# Substitutions in a minibinder against a bacterial DUF488 domain-containing protein

Target sequence: MSKIKIAIQRAYDAPAEEEESFRVLVDRLWPRGLKKENLELDFWAKDISPSAEVRKKYHSHPDDFAAFKKSYLKELESNPNLDFLTKELGKHKRIILLYASKDKEHNNAVVLKEFLEKKMG

Starting minibinder sequence: QFAYILEQFKKLSPAGQQLFLKRLEEYLAYREAALEQSEDEDGEEGYEEEEELIQMFYYLQFLKRWAAENQ

In silico complex, binder last:
């Protein structure tokens, strides 16, 4: 089995300059204040992001990341766009998942990375 | 629903796929030019339209990549 390296990075942070990677935005909304020309991006996987319902619930209960994670994983398991995304990601040795949240430890990209590592590892 | 869009694109002949890509690219260029001609400030409505065009742009880039790999 080939091992794909998946990393996460905040969309507002400067990109690493040296490695070839496939860069995927995994948020539902485009990062506010960021022009398309200023983001190095290969694909916007908007359809894999958490639903509005899951995001709203988490905003109402921001100290319950475990509930957010559980809800988002359930959505991922039944997402009709997952098969094409994993096939496209599998063409690359290094993937970077981009997200907008300032919380680097508790966000949708962290959950998605863990999910993809299990599904594709 | 990009997975559905890709499935419909795959049903086209290679010539039909290339024509669709050209038409979509021309449409996006037209929409971007029309957005730039707006005298409105960038407000909520302008941002939502720009966001839609960005999404369509990345759909177009994906379809172009798929076609290059499968034709």
């Amino acid at each position: 089995m080939s091992k794909i390296k998946i990393a996460i990075q905040r969309a507002y942070d400067a990109p690493a300059e040296e490695e070839e990677s496939f860069r995927v935005l995994v948020d539902r909304l485009w990062p506010r204040g960021l022009k398309k020309e200023n983001l190095e991006l290969d694909f916007w996987a908007k359809d894999i992001s958490p639903s509005a319902e899951v995001r709203k619930k988490y905003h109402s209960h921001p100290d319950d990341f475990a509930a957010f994670k559980k809800s988002y994983l359930k959505e991922l398991e039944s997402n009709p766009n997952l098969d094409f995304l994993t096939k496209e990601l599998g063409k690359h040795k290094r993937i970077i998942l981009l997200y907008a949240s300032k919380d680097k430890e508790h966000n949708n990209a962290v959950v998605l990375k863990e999910f993809l590592e299990k599904k594709m590892g | 629903q990009f997975a559905y869009i890709l499935e419909q694109f795959k049903k086209l002949s290679p010539a039909g796929q290339q024509l669709f890509l050209k038409r979509l690219e021309e449409y996006l260029a037209y929409r971007e030019a029309a957005l730039e001609q707006s005298e409105d400030e960038d407000g909520e409505e302008g941002y939502e339209e720009e966001e839609e065009l960005i999404q369509m742009f990345y759909y177009l880039q994906f379809l172009k990549r798929w076609a290059a790999e499968n034709q």

All structures and binding effects described here were predicted by computation, not measured in the laboratory.

## Asp42Asn

The first candidate, binder Asp42Asn, had much lower predicted affinity than the starting design, which remained the baseline. No reliable bound structure emerged. This loop aspartate had made no stable target contact, so the contacts did not explain the loss.

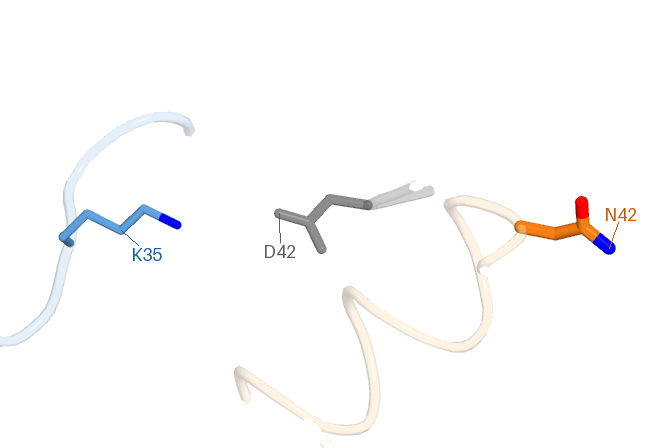
Binder Asp42Asn, overlaid on the earlier pose, with target Lys35 (old side chain gray, new orange, target residues blue). Only one of the repeated predictions is pictured each time, with dashes for its possible hydrogen bonds; only those that persist from model to model count as bonds in the text.

## Glu41Pro and Glu51Gln

The Glu41Pro/Glu51Gln candidate's predicted affinity increased, and it became the baseline. Neither residue at loop position 41 contacted the target consistently. In helix 3, Gln51 kept the glutamate's packing and backbone hydrogen bond with target Trp30, but lay against target Leu29 instead of Trp44. Hydrogen bonds to target Arg32, Lys46 and Asp47 were lost elsewhere. A neutral amide may suit these hydrophobic surroundings better than a charge, although neither substitution was tested alone.

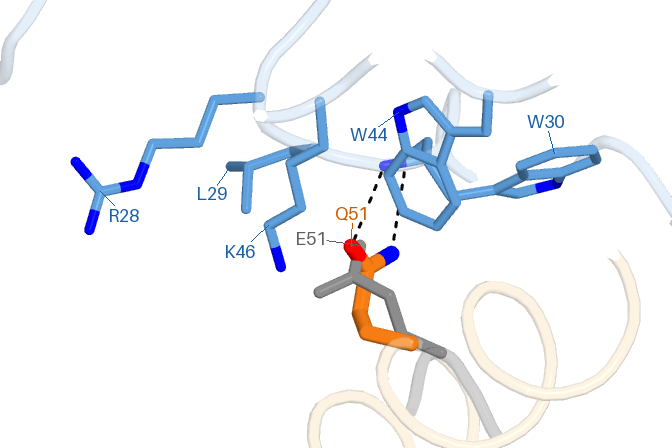
Binder Glu51Gln with target Leu29, Trp30 and Trp44.

## Phe2Arg and Tyr47Met

Together, Phe2Arg and Tyr47Met were predicted to be highly detrimental to binding, left no dependable pose, and were discarded. Phe2, in helix 1, had packed against target Phe43 and Phe84. Tyr47, in helix 3, had lain against target Arg32 and hydrogen-bonded to the Trp30 backbone. Either a charge on the aromatic patch or loss of the tyrosine could have been responsible.

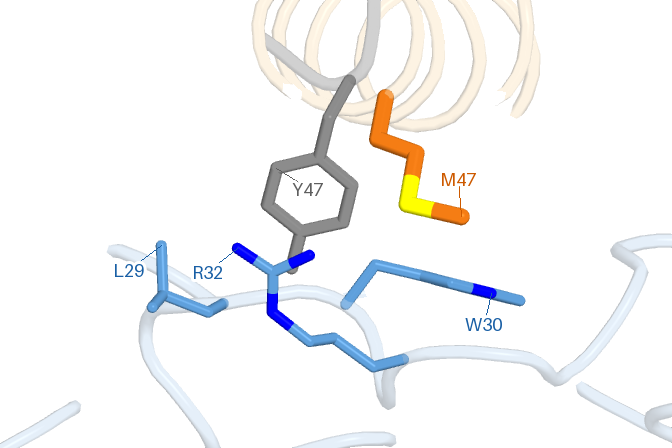
Binder Tyr47Met, overlaid on the earlier pose, with target Leu29, Trp30 and Arg32.

## Tyr59Asn

Modeling suggested that, upon Tyr59Asn, the binder gained considerable affinity, and the substitution was carried forward. In the baseline, this helix 3 tyrosine only grazed target Phe43 and Asp47; asparagine grazed just Phe43. Binder Tyr58 now reached target Phe43, and binder Arg65 regained a salt bridge to target Glu88, although binder Glu69 also approached that acid. Removing a bulky, little-used ring may have let the helix seat better.

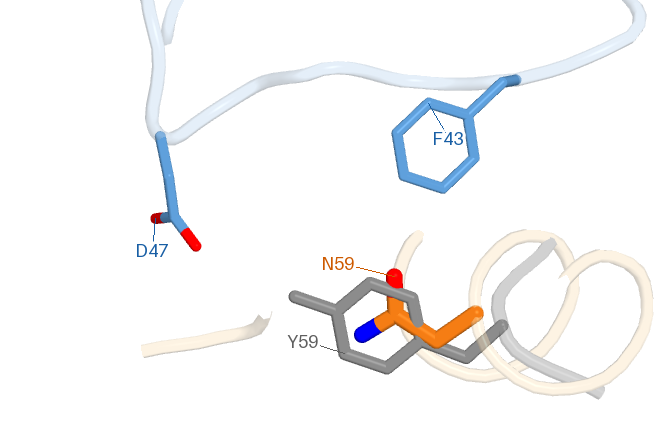
Binder Tyr59Asn with target Phe43 and Asp47.

## Tyr58Trp

With Tyr58Trp, predicted affinity fell far below the baseline, and tyrosine was kept. From helix 3, it had packed against target Trp30, Lys36, Leu41, Asp42, Phe43 and Trp44. Tryptophan retained only Trp30, Leu41 and Trp44. Binder Glu32 gained a salt bridge to target Lys36, but binder Phe2 and Ala3 lost their backbone hydrogen bonds to target Asp47 and Asn81. The larger ring probably fitted the pocket poorly.

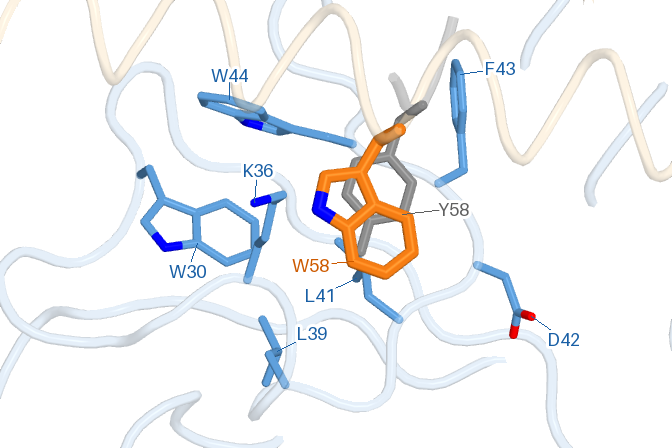
Binder Tyr58Trp with target Trp30, Lys36, Leu41, Phe43 and Trp44.

## Leu6Ile

The Leu6Ile candidate's predicted affinity decreased, and it was set aside. Both side chains packed against target Phe84 from helix 1, so the contacts offered no explanation. Isoleucine's β-branch may be less comfortable in this helix.

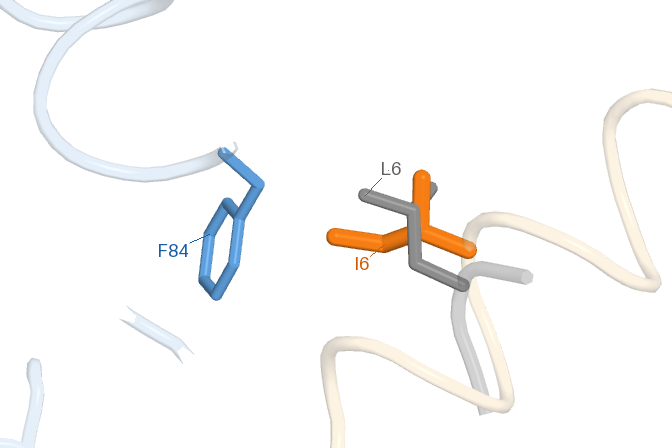
Binder Leu6Ile with target Phe84.

## Tyr58Leu and Arg65Ala

The combination of Tyr58Leu and Arg65Ala was predicted to harm binding severely, gave no trustworthy complex, and was dropped. Besides replacing the extensively packed ring at 58, it truncated Arg65, which had lain against target Phe22, hydrogen-bonded to the target Asp42 backbone and paired with target Glu88. The two effects could not be separated.

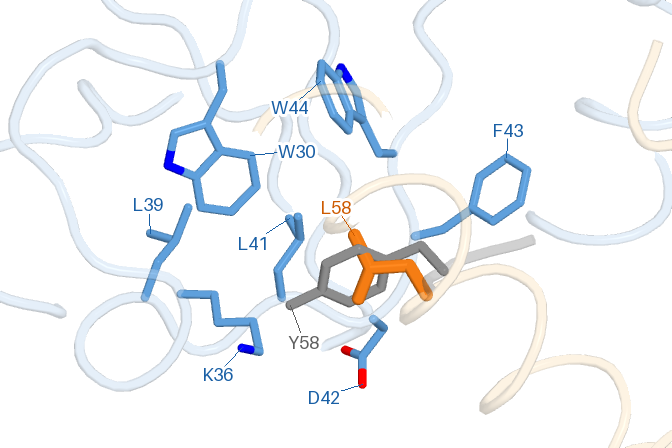
Binder Tyr58Leu with target Trp30, Lys36, Leu41, Phe43 and Trp44.

## Gln1Ala

Upon Gln1Ala, the modeled binder lost affinity, so glutamine stayed. Both residues touched the target only lightly at this terminus, glutamine at Asp47 and alanine at Asp47 and Asn81. However, binder Ala3 lost its hold on target Asn81, the salt bridge from binder Arg65 broke, and binder Lys10 approached the like-charged target Lys87. The effect may therefore have been indirect.

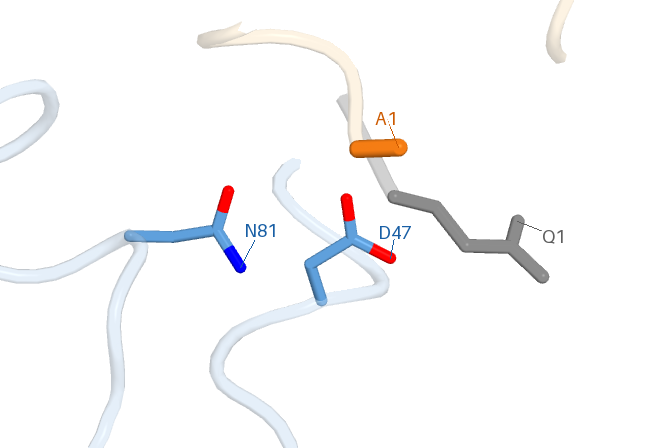
Binder Gln1Ala with target Asp47 and Asn81.

## Phe2Tyr and Glu69Trp

Relative to the baseline, Phe2Tyr with Glu69Trp lowered predicted affinity sharply, and neither was kept. Tyr2 still packed against target Phe43 and Phe84 and added Trp44, but hydrogen-bonded to the Trp44 backbone instead of Asp47. Trp69, in helix 3, found no lasting contact, giving up the glutamate's salt bridge to target Lys91 along with its unfavorable proximity to Glu88. Binder Ala3 and Leu6 also left target Asn81 and Phe84, respectively. A displaced helix 1, the missing ion pair, or both may have mattered.

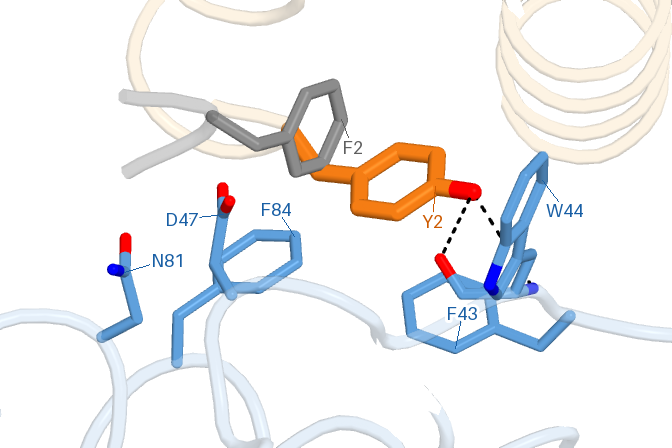
Binder Phe2Tyr with target Phe43, Trp44, Asp47 and Phe84.

## Phe57Gln

The Phe57Gln candidate's predicted affinity was essentially maintained, and the baseline was unchanged. Glutamine packed against target Lys36 from helix 3, as phenylalanine had, and binder Ala3 gained contact with target Pro80. An aromatic ring appeared dispensable here.

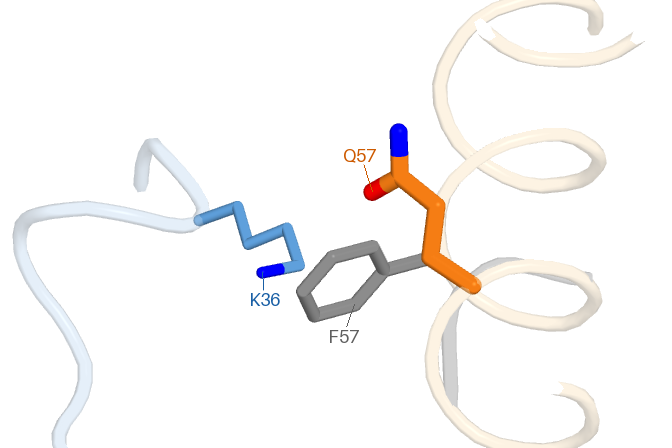
Binder Phe57Gln with target Lys36.

## Gln51Arg

Gln51Arg was predicted to be very damaging to binding, yielded no convincing pose, and was rejected. Glutamine had fitted against target Leu29 and Trp30 and hydrogen-bonded to the latter's backbone. Since glutamate had also supported a complex, arginine's greater length or positive charge was the likely problem.

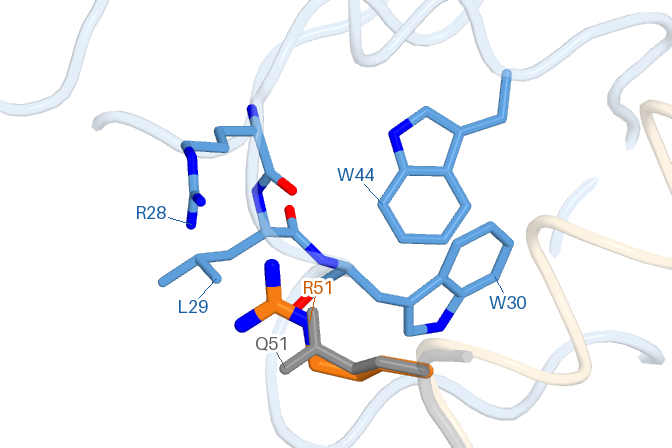
Binder Gln51Arg, overlaid on the earlier pose, with target Arg28, Leu29, Trp30 and Trp44.

## Leu6Asp and Arg65Trp

Modeling indicated a large loss of affinity upon Leu6Asp and Arg65Trp, with no well-defined complex, and the baseline stood. Aspartate introduced a charge where leucine had covered target Phe84, while tryptophan could not reproduce arginine's salt bridge to target Glu88. Either might have sufficed.

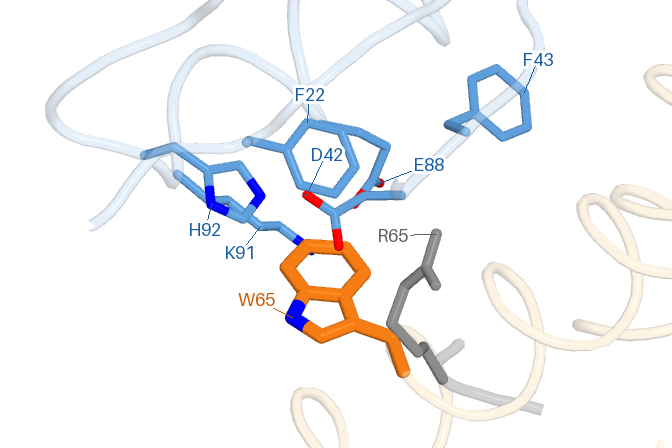
Binder Arg65Trp with target Phe22, Asp42 and Glu88.

## Tyr47Trp and Asn59Leu

With Tyr47Trp and Asn59Leu, predicted affinity was greatly lowered, and both were discarded. Trp47 packed against target Leu29 and Arg32 but lacked the tyrosine's hydrogen bond to the Trp30 backbone. Leu59 lost asparagine's light contact with target Phe43. Binder Gln55 switched its hydrogen bond from the target Trp44 backbone to Lys46, and binder Ala3 released target Asn81. The lost hydrogen bonds plausibly contributed, but neither substitution was isolated.

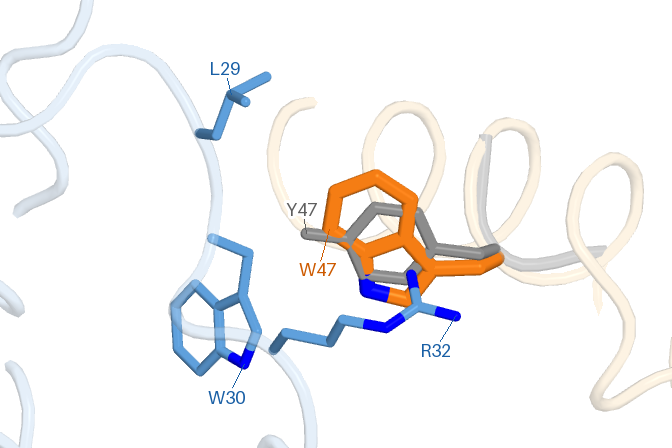
Binder Tyr47Trp with target Leu29, Trp30 and Arg32.

## Phe62Tyr

The Phe62Tyr candidate's predicted affinity declined, and phenylalanine was retained. Both rings packed against target Phe43, Phe84 and Glu88 from helix 3. Tyrosine added a hydrogen bond to Glu88, and binder Glu69 moved away from that acid, so the contacts alone did not explain the decline. Partly burying a hydroxyl may have cost more than the bond returned.

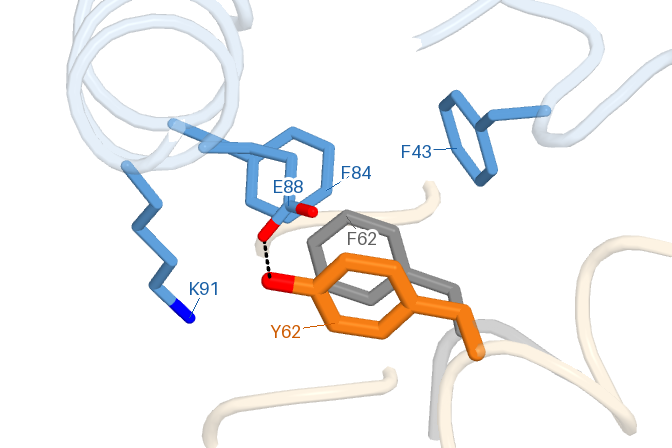
Binder Phe62Tyr with target Phe43, Phe84 and Glu88.

## Phe57His

Phe57His was predicted to benefit binding, and this candidate became the baseline. Histidine preserved the packing against target Lys36. Binder Gln1 gained a hydrogen bond to target Asn81, and binder Ala3 reached target Pro80. Because the Pro80 contact had also appeared with the neutral Phe57Gln substitution, the distant hydrogen bond or histidine's compact polar ring may have made the difference.

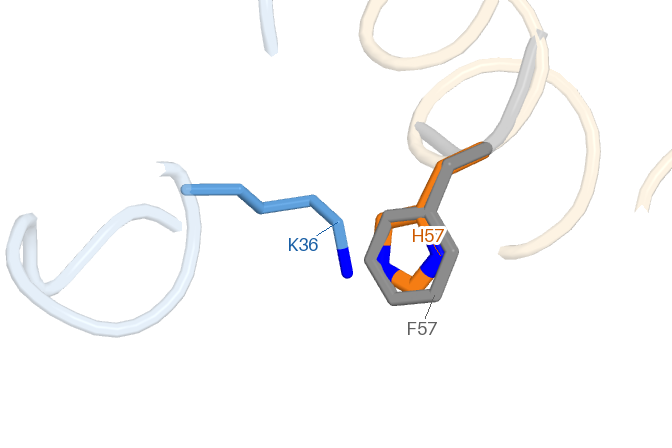
Binder Phe57His with target Lys36.

## Gln1Tyr

Upon Gln1Tyr, the modeled binder lost affinity, and glutamine again stayed. It had packed against target Asp47 and hydrogen-bonded to Asn81, whereas tyrosine merely brushed both. Binder Ala3 also lost target Pro80. Considered alongside Gln1Ala, this suggested that a flexible amide helped seat the N-terminus.

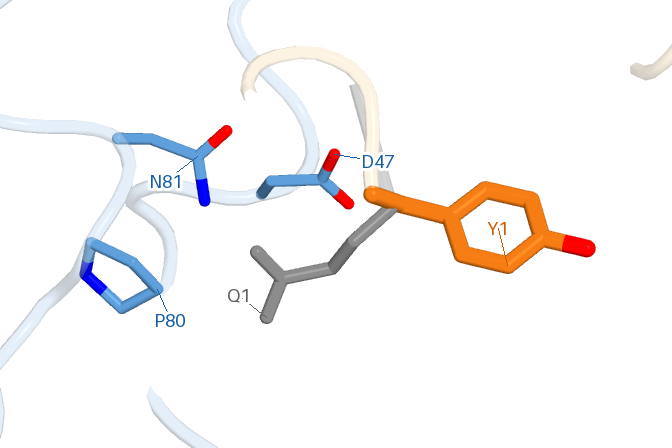
Binder Gln1Tyr with target Asp47, Pro80 and Asn81.

## Tyr58Met

Relative to the baseline, Tyr58Met lowered predicted affinity drastically, left no credible pose, and was not adopted. A flexible chain probably could not replace the flat ring between target Trp30, Leu41 and Trp44. Given the tryptophan result, the pocket seemed to select for shape rather than hydrophobicity alone.

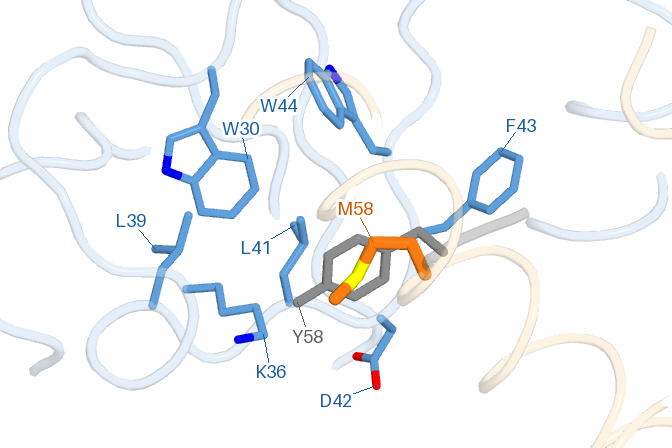
Binder Tyr58Met with target Trp30, Lys36, Leu41, Phe43 and Trp44.

## Final design and target preferences

The best design carried Glu41Pro, Glu51Gln, Phe57His and Tyr59Asn. Its interface was confidently modeled, and its predicted affinity far exceeded that of the starting design.

Final sequence: QFAYILEQFKKLSPAGQQLFLKRLEEYLAYREAALEQSEDPDGEEGYEEEQELIQMHYNLQFLKRWAAENQ

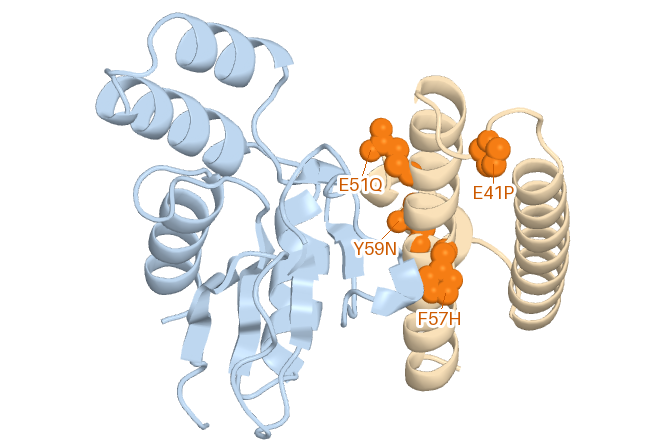
The final complex, with the target pale blue, the binder pale orange and side chains differing from the start as orange spheres.

The predictions favored a binder covering two neighboring aromatic patches. Around target Trp30 and Trp44, they favored tyrosine at binder position 58, flanked by Ile54 and Gln55, with Tyr47 and Gln51 hydrogen-bonding to the target Trp30 backbone. Over target Phe43 and Phe84, they favored nonpolar Phe2, Leu6 and Phe62. Several of these preferences, notably at 2 and 47, rested on paired substitutions.

Polar residues were favored at the margins: binder Gln1 beside target Asp47 and Asn81, binder His57 against target Lys36, and a small Asn59. Binder Glu44, Glu50, Arg65 and Glu69 formed salt bridges with target Arg32, Lys35, Glu88 and Lys91, respectively.

The predictions disfavored tryptophan or methionine at 58, arginine at 51, isoleucine at 6, tyrosine at 62, alanine or tyrosine at 1, and asparagine at binder position 42. Candidates that placed charges on the Phe43/Phe84 patch or removed Arg65 or Glu69 also fared poorly, though always alongside another substitution.